Mutating a minibinder against NAD(P)H dehydrogenase (quinone)

The target is NAD(P)H dehydrogenase (quinone) from Pentapetalae.

Target sequence: MATTKVYIVYYSLYGHVEIMAREVQRGANTVQGVEATLWQVPETLPNLVLEKMEAPPKADDVVEIKPEQLVEADGFIFGFPSRFGMMPAQFIAFFDATHELWSTQALAGKPAGIFWSTGFHGGGQENSACRVQVNQVSIGI

Starting binder: EIREFSSDNLKVAFDSKDDKLTVYFEFNLGDGETIGFIVEATKDNLELFAKLIAIFVQFIKERSN

The two are predicted to dock like this:
Amino acid sequence: MATTKVYIVYYSLYGHVEIMAREVQRGANTVQGVEATLWQVPETLPNLVLEKMEAPPKADDVVEIKPEQLVEADGFIFGFPSRFGMMPAQFIAFFDATHELWSTQALAGKPAGIFWSTGFHGGGQENSACRVQVNQVSIGI
Amino acid sequence: EIREFSSDNLKVAFDSKDDKLTVYFEFNLGDGETIGFIVEATKDNLELFAKLIAIFVQFIKERSN
């Protein structure tokens, strides 16, 4: 009995996308033949900056993904907060690190999905589905 | 070819070109938050494409309750 491995890879600054990613994993538990594993993208901001921003601690039960681990999955779901229609720098850095895998076709043919949220903790909301769509397509998923 | 459907709080668009299928969803949660997702796969991988869509659909159903 073959199980389809799906990696859910997220970046979350204030915890909202982390909650969404866990909900996506719970949804995956209802899909027959799917095994979904959560991963978080490495943080790039210094701890001092995170403290000044009052960011909550990262989940301690979710492993940080390394680019080479993507080859283990059959498919991907990437999640991140969207601000002004932009992917966060932390996720851009992660995709840059996966460039070698794409150029060697190690990930070729694997289906992928992306989710995003435009909600703002403590701020206004900006929704530009068109801009986020363009950014996601340009990343080559 | 692009096909679109929209209602009060949901937009769905489907695009089929050459050997690729793309589905776009946009769901407005009613508290000012909008969740979007997009899924893309080649036509020779339809089973996994459908599974990824089902995962997002289940997520939306649970969040709407």
């Amino acid at each position: 009995m073959a199980t389809t491995k799906v990696y859910i890879v997220y970046y979350s600054l204030y915890g909202h996308v982390e909650i969404m990613a866990r909900e996506v994993q719970r949804g995956a538990n209802t899909v027959q033949g799917v095994e979904a594993t959560l991963w978080q993208v490495p943080e790039t901001l210094p701890n001092l900056v995170l403290e000044k921003m009052e960011a909550p601690p990262k989940a301690d039960d979710v492993v940080e993904i390394k680019p080479e681990q993507l080859v283990e999955a059959d498919g991907f779901i990437f999640g991140f907060p969207s601000r002004f229609g932009m992917m966060p720098a932390q996720f851009i850095a992660f995709f840059d690190a996966t460039h070698e895998l794409w150029s060697t076709q190690a990930l070729a043919g694997k289906p992928a999905g992306i989710f995003w949220s435009t909600g703002f903790h403590g701020g206004g909301q900006e929704n530009s589905a068109c801009r986020v769509q363009v950014n996601q397509v340009s990343i080559g998923i | 070819e692009i096909r679109e459907f929209s209602s009060d709080n949901l937009k769905v668009a489907f695009d089929s070109k050459d050997d690729k299928l793309t589905v776009y969803f946009e769901f407005n949660l009613g508290d000012g938050e909008t969740i979007g997702f997009i899924v893309e796969a080649t036509k020779d991988n339809l089973e996994l494409f459908a599974k990824l869509i089902a995962i997002f659909v289940q997520f939306i159903k649970e969040r709407s309750n």

All structures and binding effects described here are model predictions, not experimental findings.

The first mutant combines Y24L, E33N, A41I and F59Q and is predicted to fall far short of the starting design, which remains the parent, our best design so far. In that design, binder Tyr24 rests on target Trp116, Glu33 hydrogen-bonds to target Ser117, Ala41 meets target Pro111, and Phe59 covers Met20, Glu23 and Val24 on a target helix. The mutant cannot be placed reliably. Losing two aromatic rings plausibly costs packing, but no single mutation can be blamed.

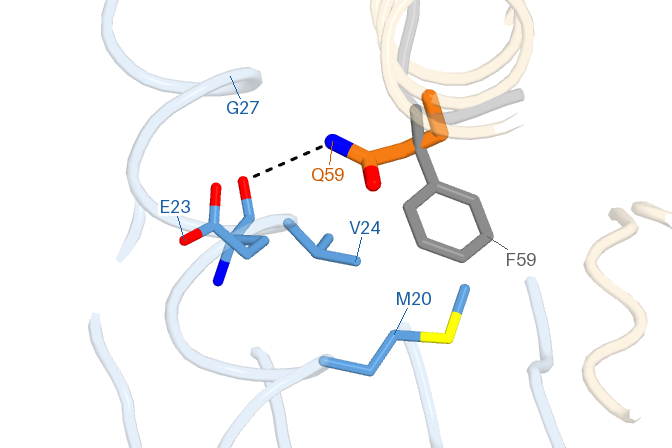
F59Q, with the old side chain in gray, the new one in orange, and target Met20, Glu23, Val24 and Gly27 in blue. Throughout, dashed lines are the polar contacts of just the one model drawn; only those that persist from model to model count as bonds in the text.

If E40L and I55Q are made, the binder is expected to bind far worse, so both are dropped. In the parent, Glu40 on the binder's fourth strand pairs its backbone with target Ala112 and touches target Ile141. Ile55, on the binder's helix, sits among target Val24, Ala28, Val31 and Ile77. No dependable pose emerges, but a polar amide probably suits that greasy patch poorly, since it would give up water without finding good hydrogen-bond partners.

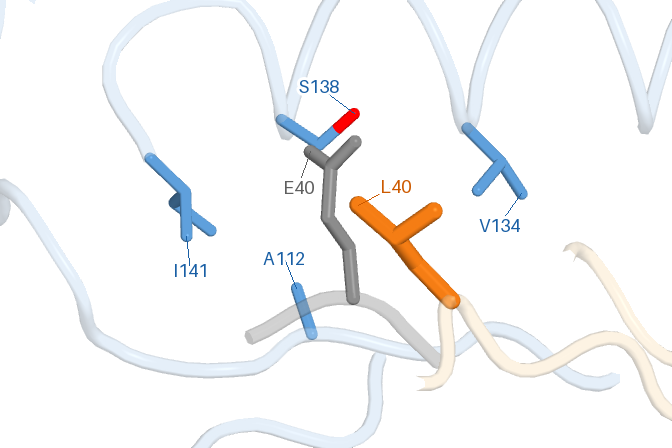
E40L with target Ala112, Val134, Ser138 and Ile141.

For F37D with F56L, the computed verdict is neutral, and the parent stays. Both binder phenylalanines lie against target Phe115, and Phe56 also meets target Ile77. In the mutant, Asp37 has no lasting partner and Leu56 only grazes target Val137. The binder adopts a different pose, so the tie does not show that these rings are dispensable in the original one.

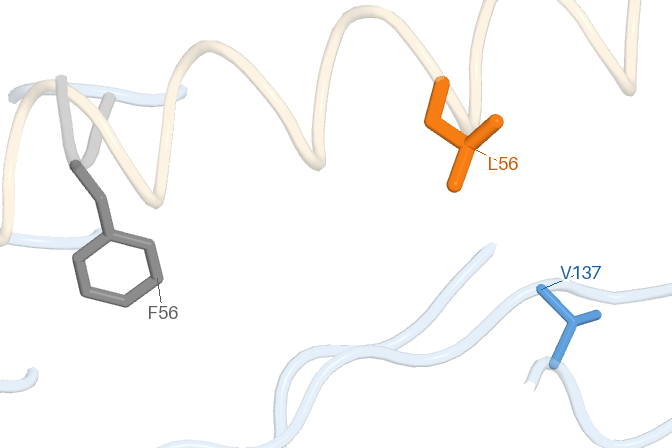
F56L near target Val137, with the old binder superimposed on the new pose.

From what the model says, I38L likely enhances binding, and this mutant becomes the parent. Binder residue 38, on the fourth strand, keeps its backbone hydrogen bond to target Ile114 and its packing against target Ile114 and Trp116. Leucine also reaches target Arg131 and Val134. It branches one carbon farther from the backbone than isoleucine, which may fit this surface better in the present setting.

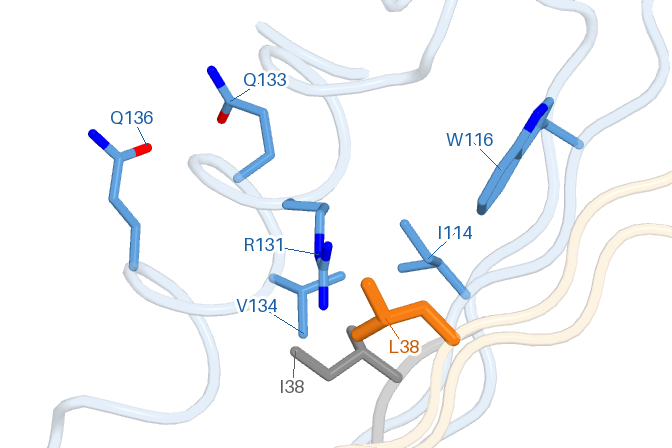
I38L with target Ile114, Trp116, Arg131 and Val134.

G36H with N45K may make the binder more potent, according to the prediction, and both are carried forward. Binder Gly36 offers only a backbone hydrogen bond to target Trp116. His36 keeps it, lays its ring against target Trp116, Ser117 and Thr118, and hydrogen-bonds to target Thr118 and Asn127. In the binder's loop, Lys45 repeats what Asn45 does, bonding to the backbone of target Gly109 and touching target Pro111. Histidine thus looks the likelier contributor, although it is not tested alone.

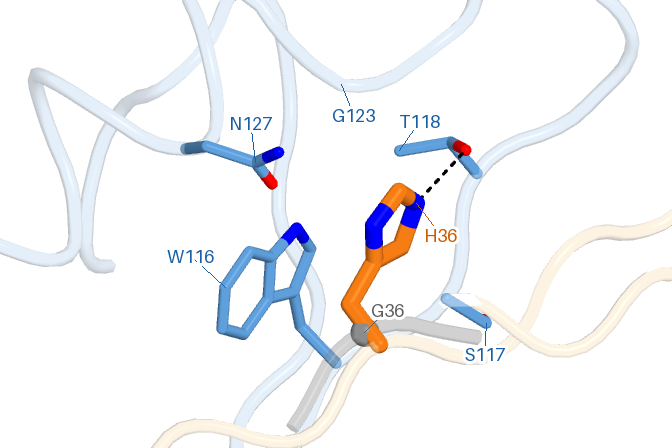
G36H with target Trp116, Ser117, Thr118 and Asn127.

Assessed together, I35R and L52K give a mutant predicted to underperform the parent by a wide margin, and neither is kept. Binder Ile35 normally contacts target Met20, while Leu52 nestles among target Val6, Ile77, Pro111 and Ala112. The mutant has no trustworthy pose. Both mutations bring a positive charge to nonpolar surroundings, and the cost of burying unpaired charges is a reasonable explanation.

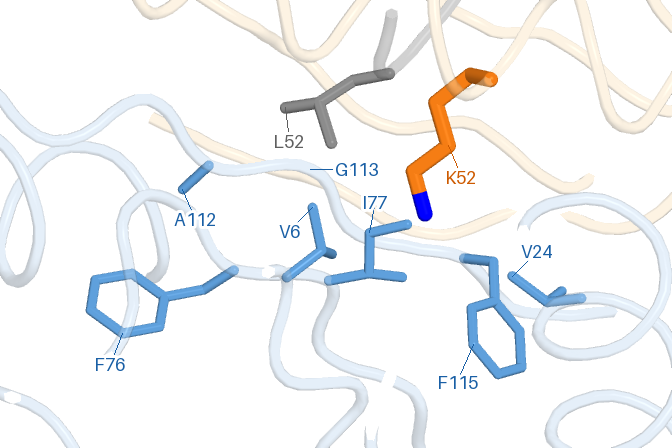
L52K, with the mutant overlaid on the parent's pose, near target Val6, Ile77, Ala112 and Phe115.

If E33D and A41I are made, modelled binding is far worse, and the parent stands. Binder Glu33 hydrogen-bonds to target His16 and Ser117, whereas the shorter Asp33 bonds to the backbone of target Phe120. Binder Ile41 meets target Pro111 as alanine does, but binder Tyr24, His36 and Lys45 lose packing against target Asn127, Ser117 and Pro111, respectively. Either lost reach at 33 or added bulk at 41 could be unsettling the strand.

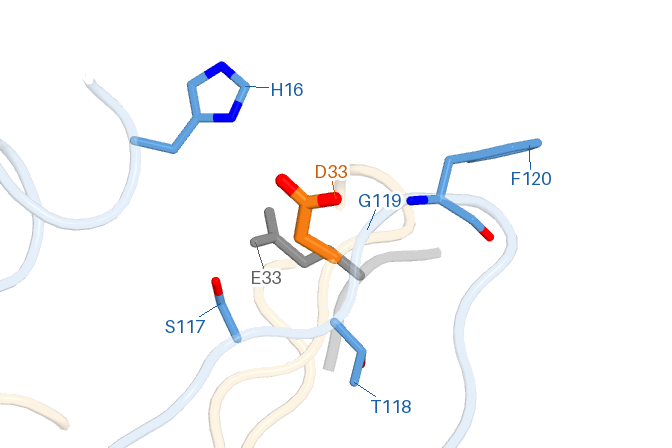
E33D with target His16, Ser117 and Phe120.

For F37M with T42P, the predicted verdict is a gain, and both join the parent. Binder Met37 only brushes target Ile114 and Phe115, giving up phenylalanine's firmer contact with the latter. At the strand's end, binder Pro42 settles against target Gly109, which threonine hardly reaches, and binder Glu40 picks up target Ile139. Proline may help by restraining the backbone, but the two effects cannot be separated.

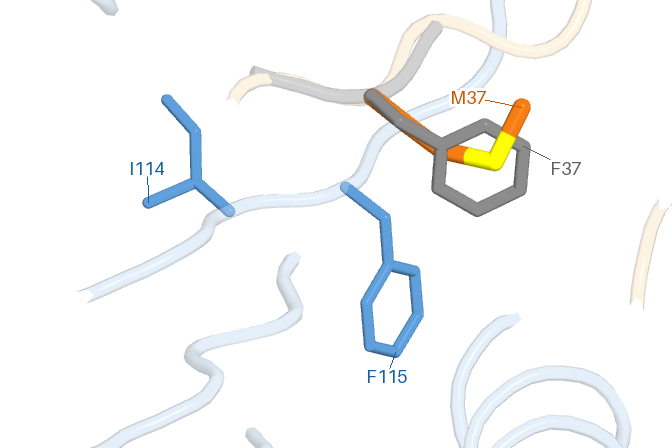
F37M with target Ile114 and Phe115.

The model suggests that H36L with K45L likely diminishes binding, so the pair is discarded. Binder Leu36 keeps the backbone bond to target Trp116 and touches target Trp116 and Asn127, but it cannot make histidine's hydrogen bonds to target Thr118 and Asn127. Binder residue 45 contacts target Pro111 either way. The partly polar site around binder position 36 therefore seems to want more than hydrophobic filling.

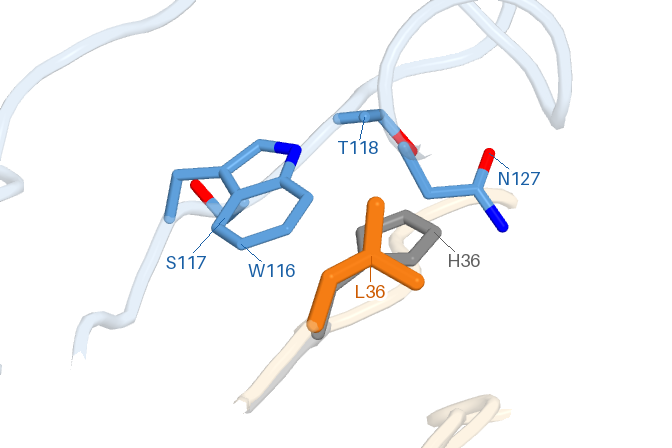
H36L with target Trp116, Ser117, Thr118 and Asn127.

E40K may leave the binder about equally potent, by the model's estimate, and it is not adopted. Binder Lys40 loses the contact with target Ile139 but preserves the backbone hydrogen bond to target Ala112. Since even a charge reversal is tolerated, this position probably contributes mainly through its backbone.

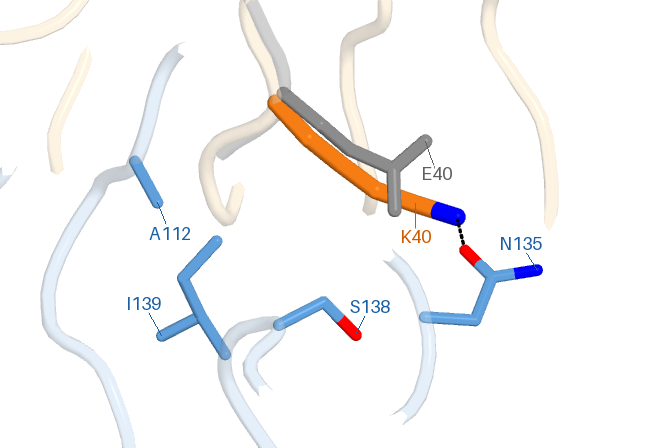
E40K with target Ala112, Asn135, Ser138 and Ile139.

The mutant carrying K20Y, E26I, T34S and I55V is predicted to underperform the parent and is set aside. On the binder's third strand, Tyr20 has less contact with target Ile139 than lysine does, and Ile26 loses a faint contact with target Asn127. Binder Ser34 retains the backbone bond to target Thr118, and Val55 keeps isoleucine's neighbors. Binder Glu33 and His36 both stop packing against target Ser117. Small losses may add up, but the contacts single out no cause.

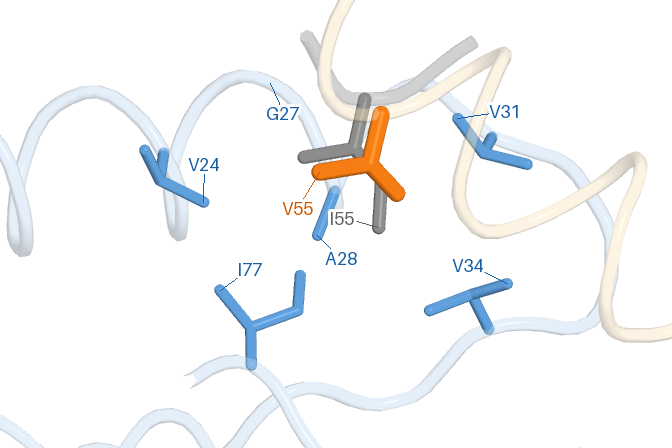
I55V with target Val24, Ala28, Val31 and Ile77.

If L38I is made, restoring the original residue, the binder is expected to bind about equally well, so Leu38 stays. Both side chains lie against target Ile114 with the backbone bond intact, leucine also touching target Arg131 and isoleucine target Trp116. Leucine's earlier advantage does not reappear, which suggests that it depends on the surrounding sequence.

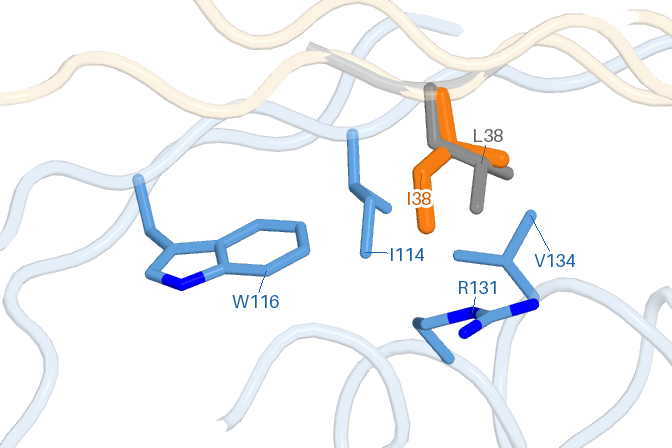
L38I with target Ile114, Trp116, Arg131 and Val134.

For L52Q with F56L, the computed verdict is a large loss, and the parent is retained. Binder Gln52 hydrogen-bonds to the backbones of target Phe76 and Pro111 but gives up leucine's packing against target Val6, Ile77 and Ala112. Binder Leu56 loses the ring's contacts with target Ile77 and Phe115. The new hydrogen bonds apparently cannot repay the lost nonpolar packing. F56L was also part of a neutral mutant, which casts more suspicion on Gln52, although that mutant had a different pose.

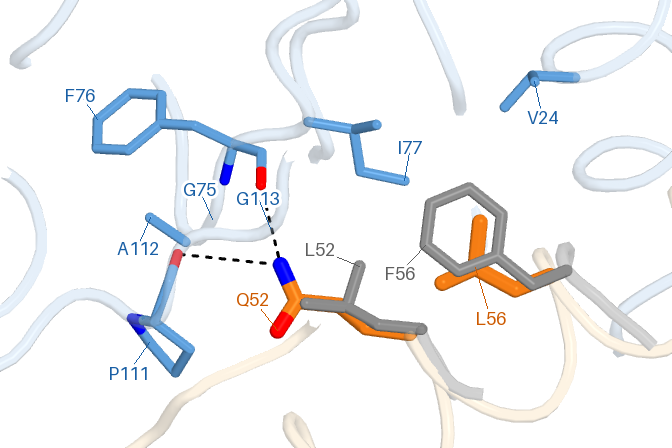
L52Q and F56L with target Phe76, Ile77, Pro111 and Ala112.

According to the model, T22P with V39L likely diminishes binding greatly, and neither is kept. Binder Thr22 only skims target Arg131, and proline loses that contact. Binder residue 39 stays in light contact with target Ala112 and Gly113, while binder Ile55 loses target Val24. These changes hardly explain so large a drop. Proline lacks a backbone NH, so within the third strand it may disrupt the binder's own sheet.

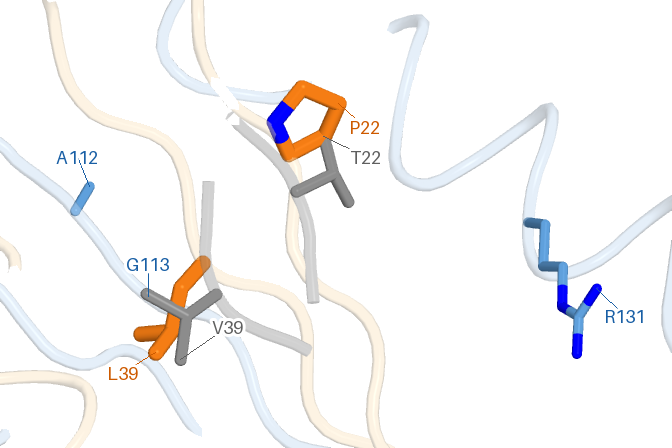
V39L and T22P with target Ala112, Gly113 and Arg131.

Together, E33L, L38G, K45Q and E62K may render the binder less potent, the model predicts, so the parent is unchanged. Binder Leu33 loses the hydrogen bond to target Ser117. Gly38 keeps its backbone bond but has no side chain to set against target Ile114 and Arg131. Binder Lys62 replaces a salt bridge to target Arg26 with a like charge nearby. Any of these could outweigh the bond that binder Gln45 gains to the backbone of target Gly109.

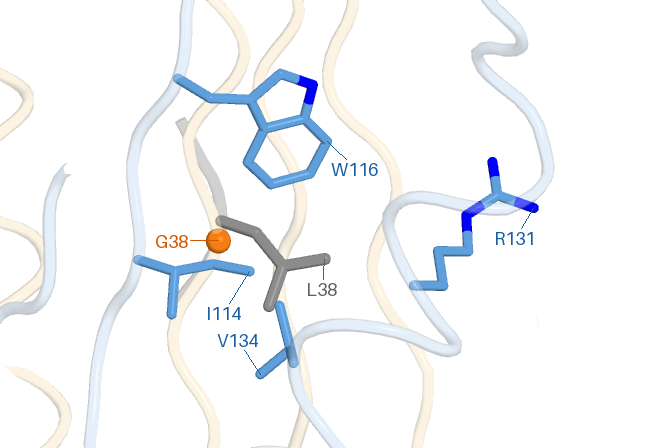
L38G with target Ile114, Trp116, Arg131 and Val134.

Assessed alone, Q58N is predicted to perform like the parent and is not taken up. Gln58, on the binder's helix, leans on target Gly27 and Thr30. The shorter asparagine hydrogen-bonds to that threonine and to the glycine's backbone. Such bonds may merely replace bonds to water, for little net benefit.

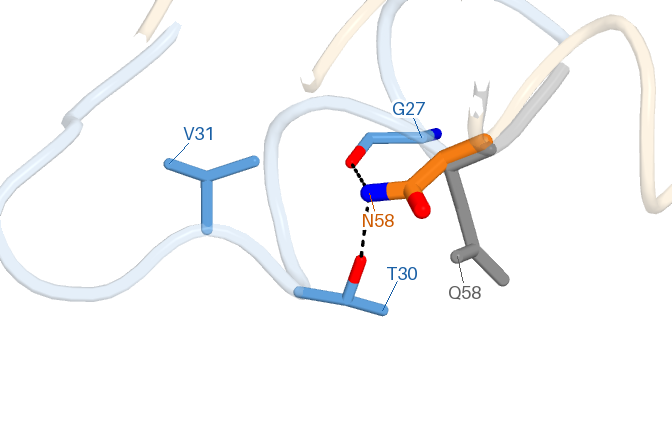
Q58N with target Gly27, Thr30 and Val31.

If D15E, K20I, L48V and R63Q are made, the binder is predicted to bind better, and all four are kept. Binder residue 15 has no stable target contact either way, and Ile20 loses lysine's contact with target Ile139. Binder Val48 keeps leucine's partners, target Thr4, Asp74 and Pro111, while Gln63 trades a salt bridge to target Glu23 for a hydrogen bond. Elsewhere, binder Lys51 gains packing against target Thr4 and a bond to the backbone of target Gly33 but loses target Val31, and binder Ile55 reaches target Val6. The helix may be seating itself better, though no one mutation can take the credit.

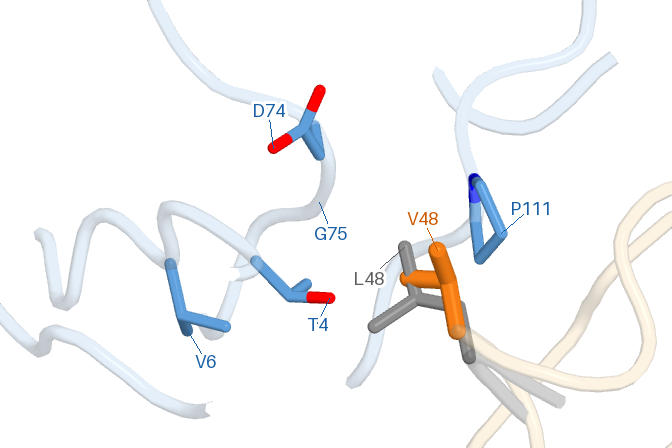
L48V with target Thr4, Val6, Asp74 and Pro111.

This mutant is the best design overall and is predicted to bind far better than the start, with a confidently modelled interface. It carries D15E, K20I, G36H, F37M, I38L, T42P, N45K, L48V and R63Q.

Final binder: EIREFSSDNLKVAFESKDDILTVYFEFNLGDGETIHMLVEAPKDKLEVFAKLIAIFVQFIKEQSN

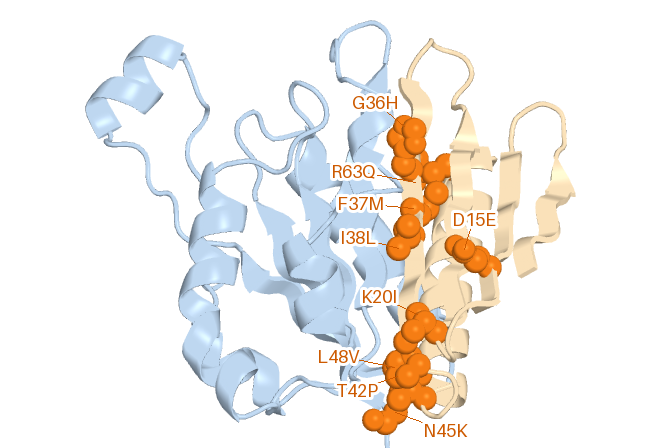
The final complex, with the target in pale blue, the binder in pale orange, and side chains that differ from the start as orange spheres.

The predictions favor a binder that holds this target with a strand and a helix. Along the strand, binder positions 34, 36, 38 and 40 pair their backbones with target Thr118, Trp116, Ile114 and Ala112. The favored side chains are a glutamate at 33, long enough to reach target His16 and Ser117, a histidine at 36 that both packs and hydrogen-bonds, a nonpolar residue at 35, and leucine or isoleucine at 38. Position 40 accepts either charge. Met37 and Pro42 are favored as a pair, and alanine is the safer choice at 41, since both mutants containing Ile41 fare far worse.

On the binder's helix, the predictions favor hydrophobic Leu52, Ile55, Phe56 and Phe59 over the target surface formed by Val6, Val24, Ile77 and Phe115, with valine acceptable at 48. Polar residues suit the margins, where binder Lys51, Glu62 and Gln63 meet target Thr4, Arg26 and Glu23. The changes to avoid, all inferred from combined mutations, are charged or polar side chains at binder positions 35, 52, 55 and 59, a positive charge facing target Arg26, glycine at 38, and proline within the third strand.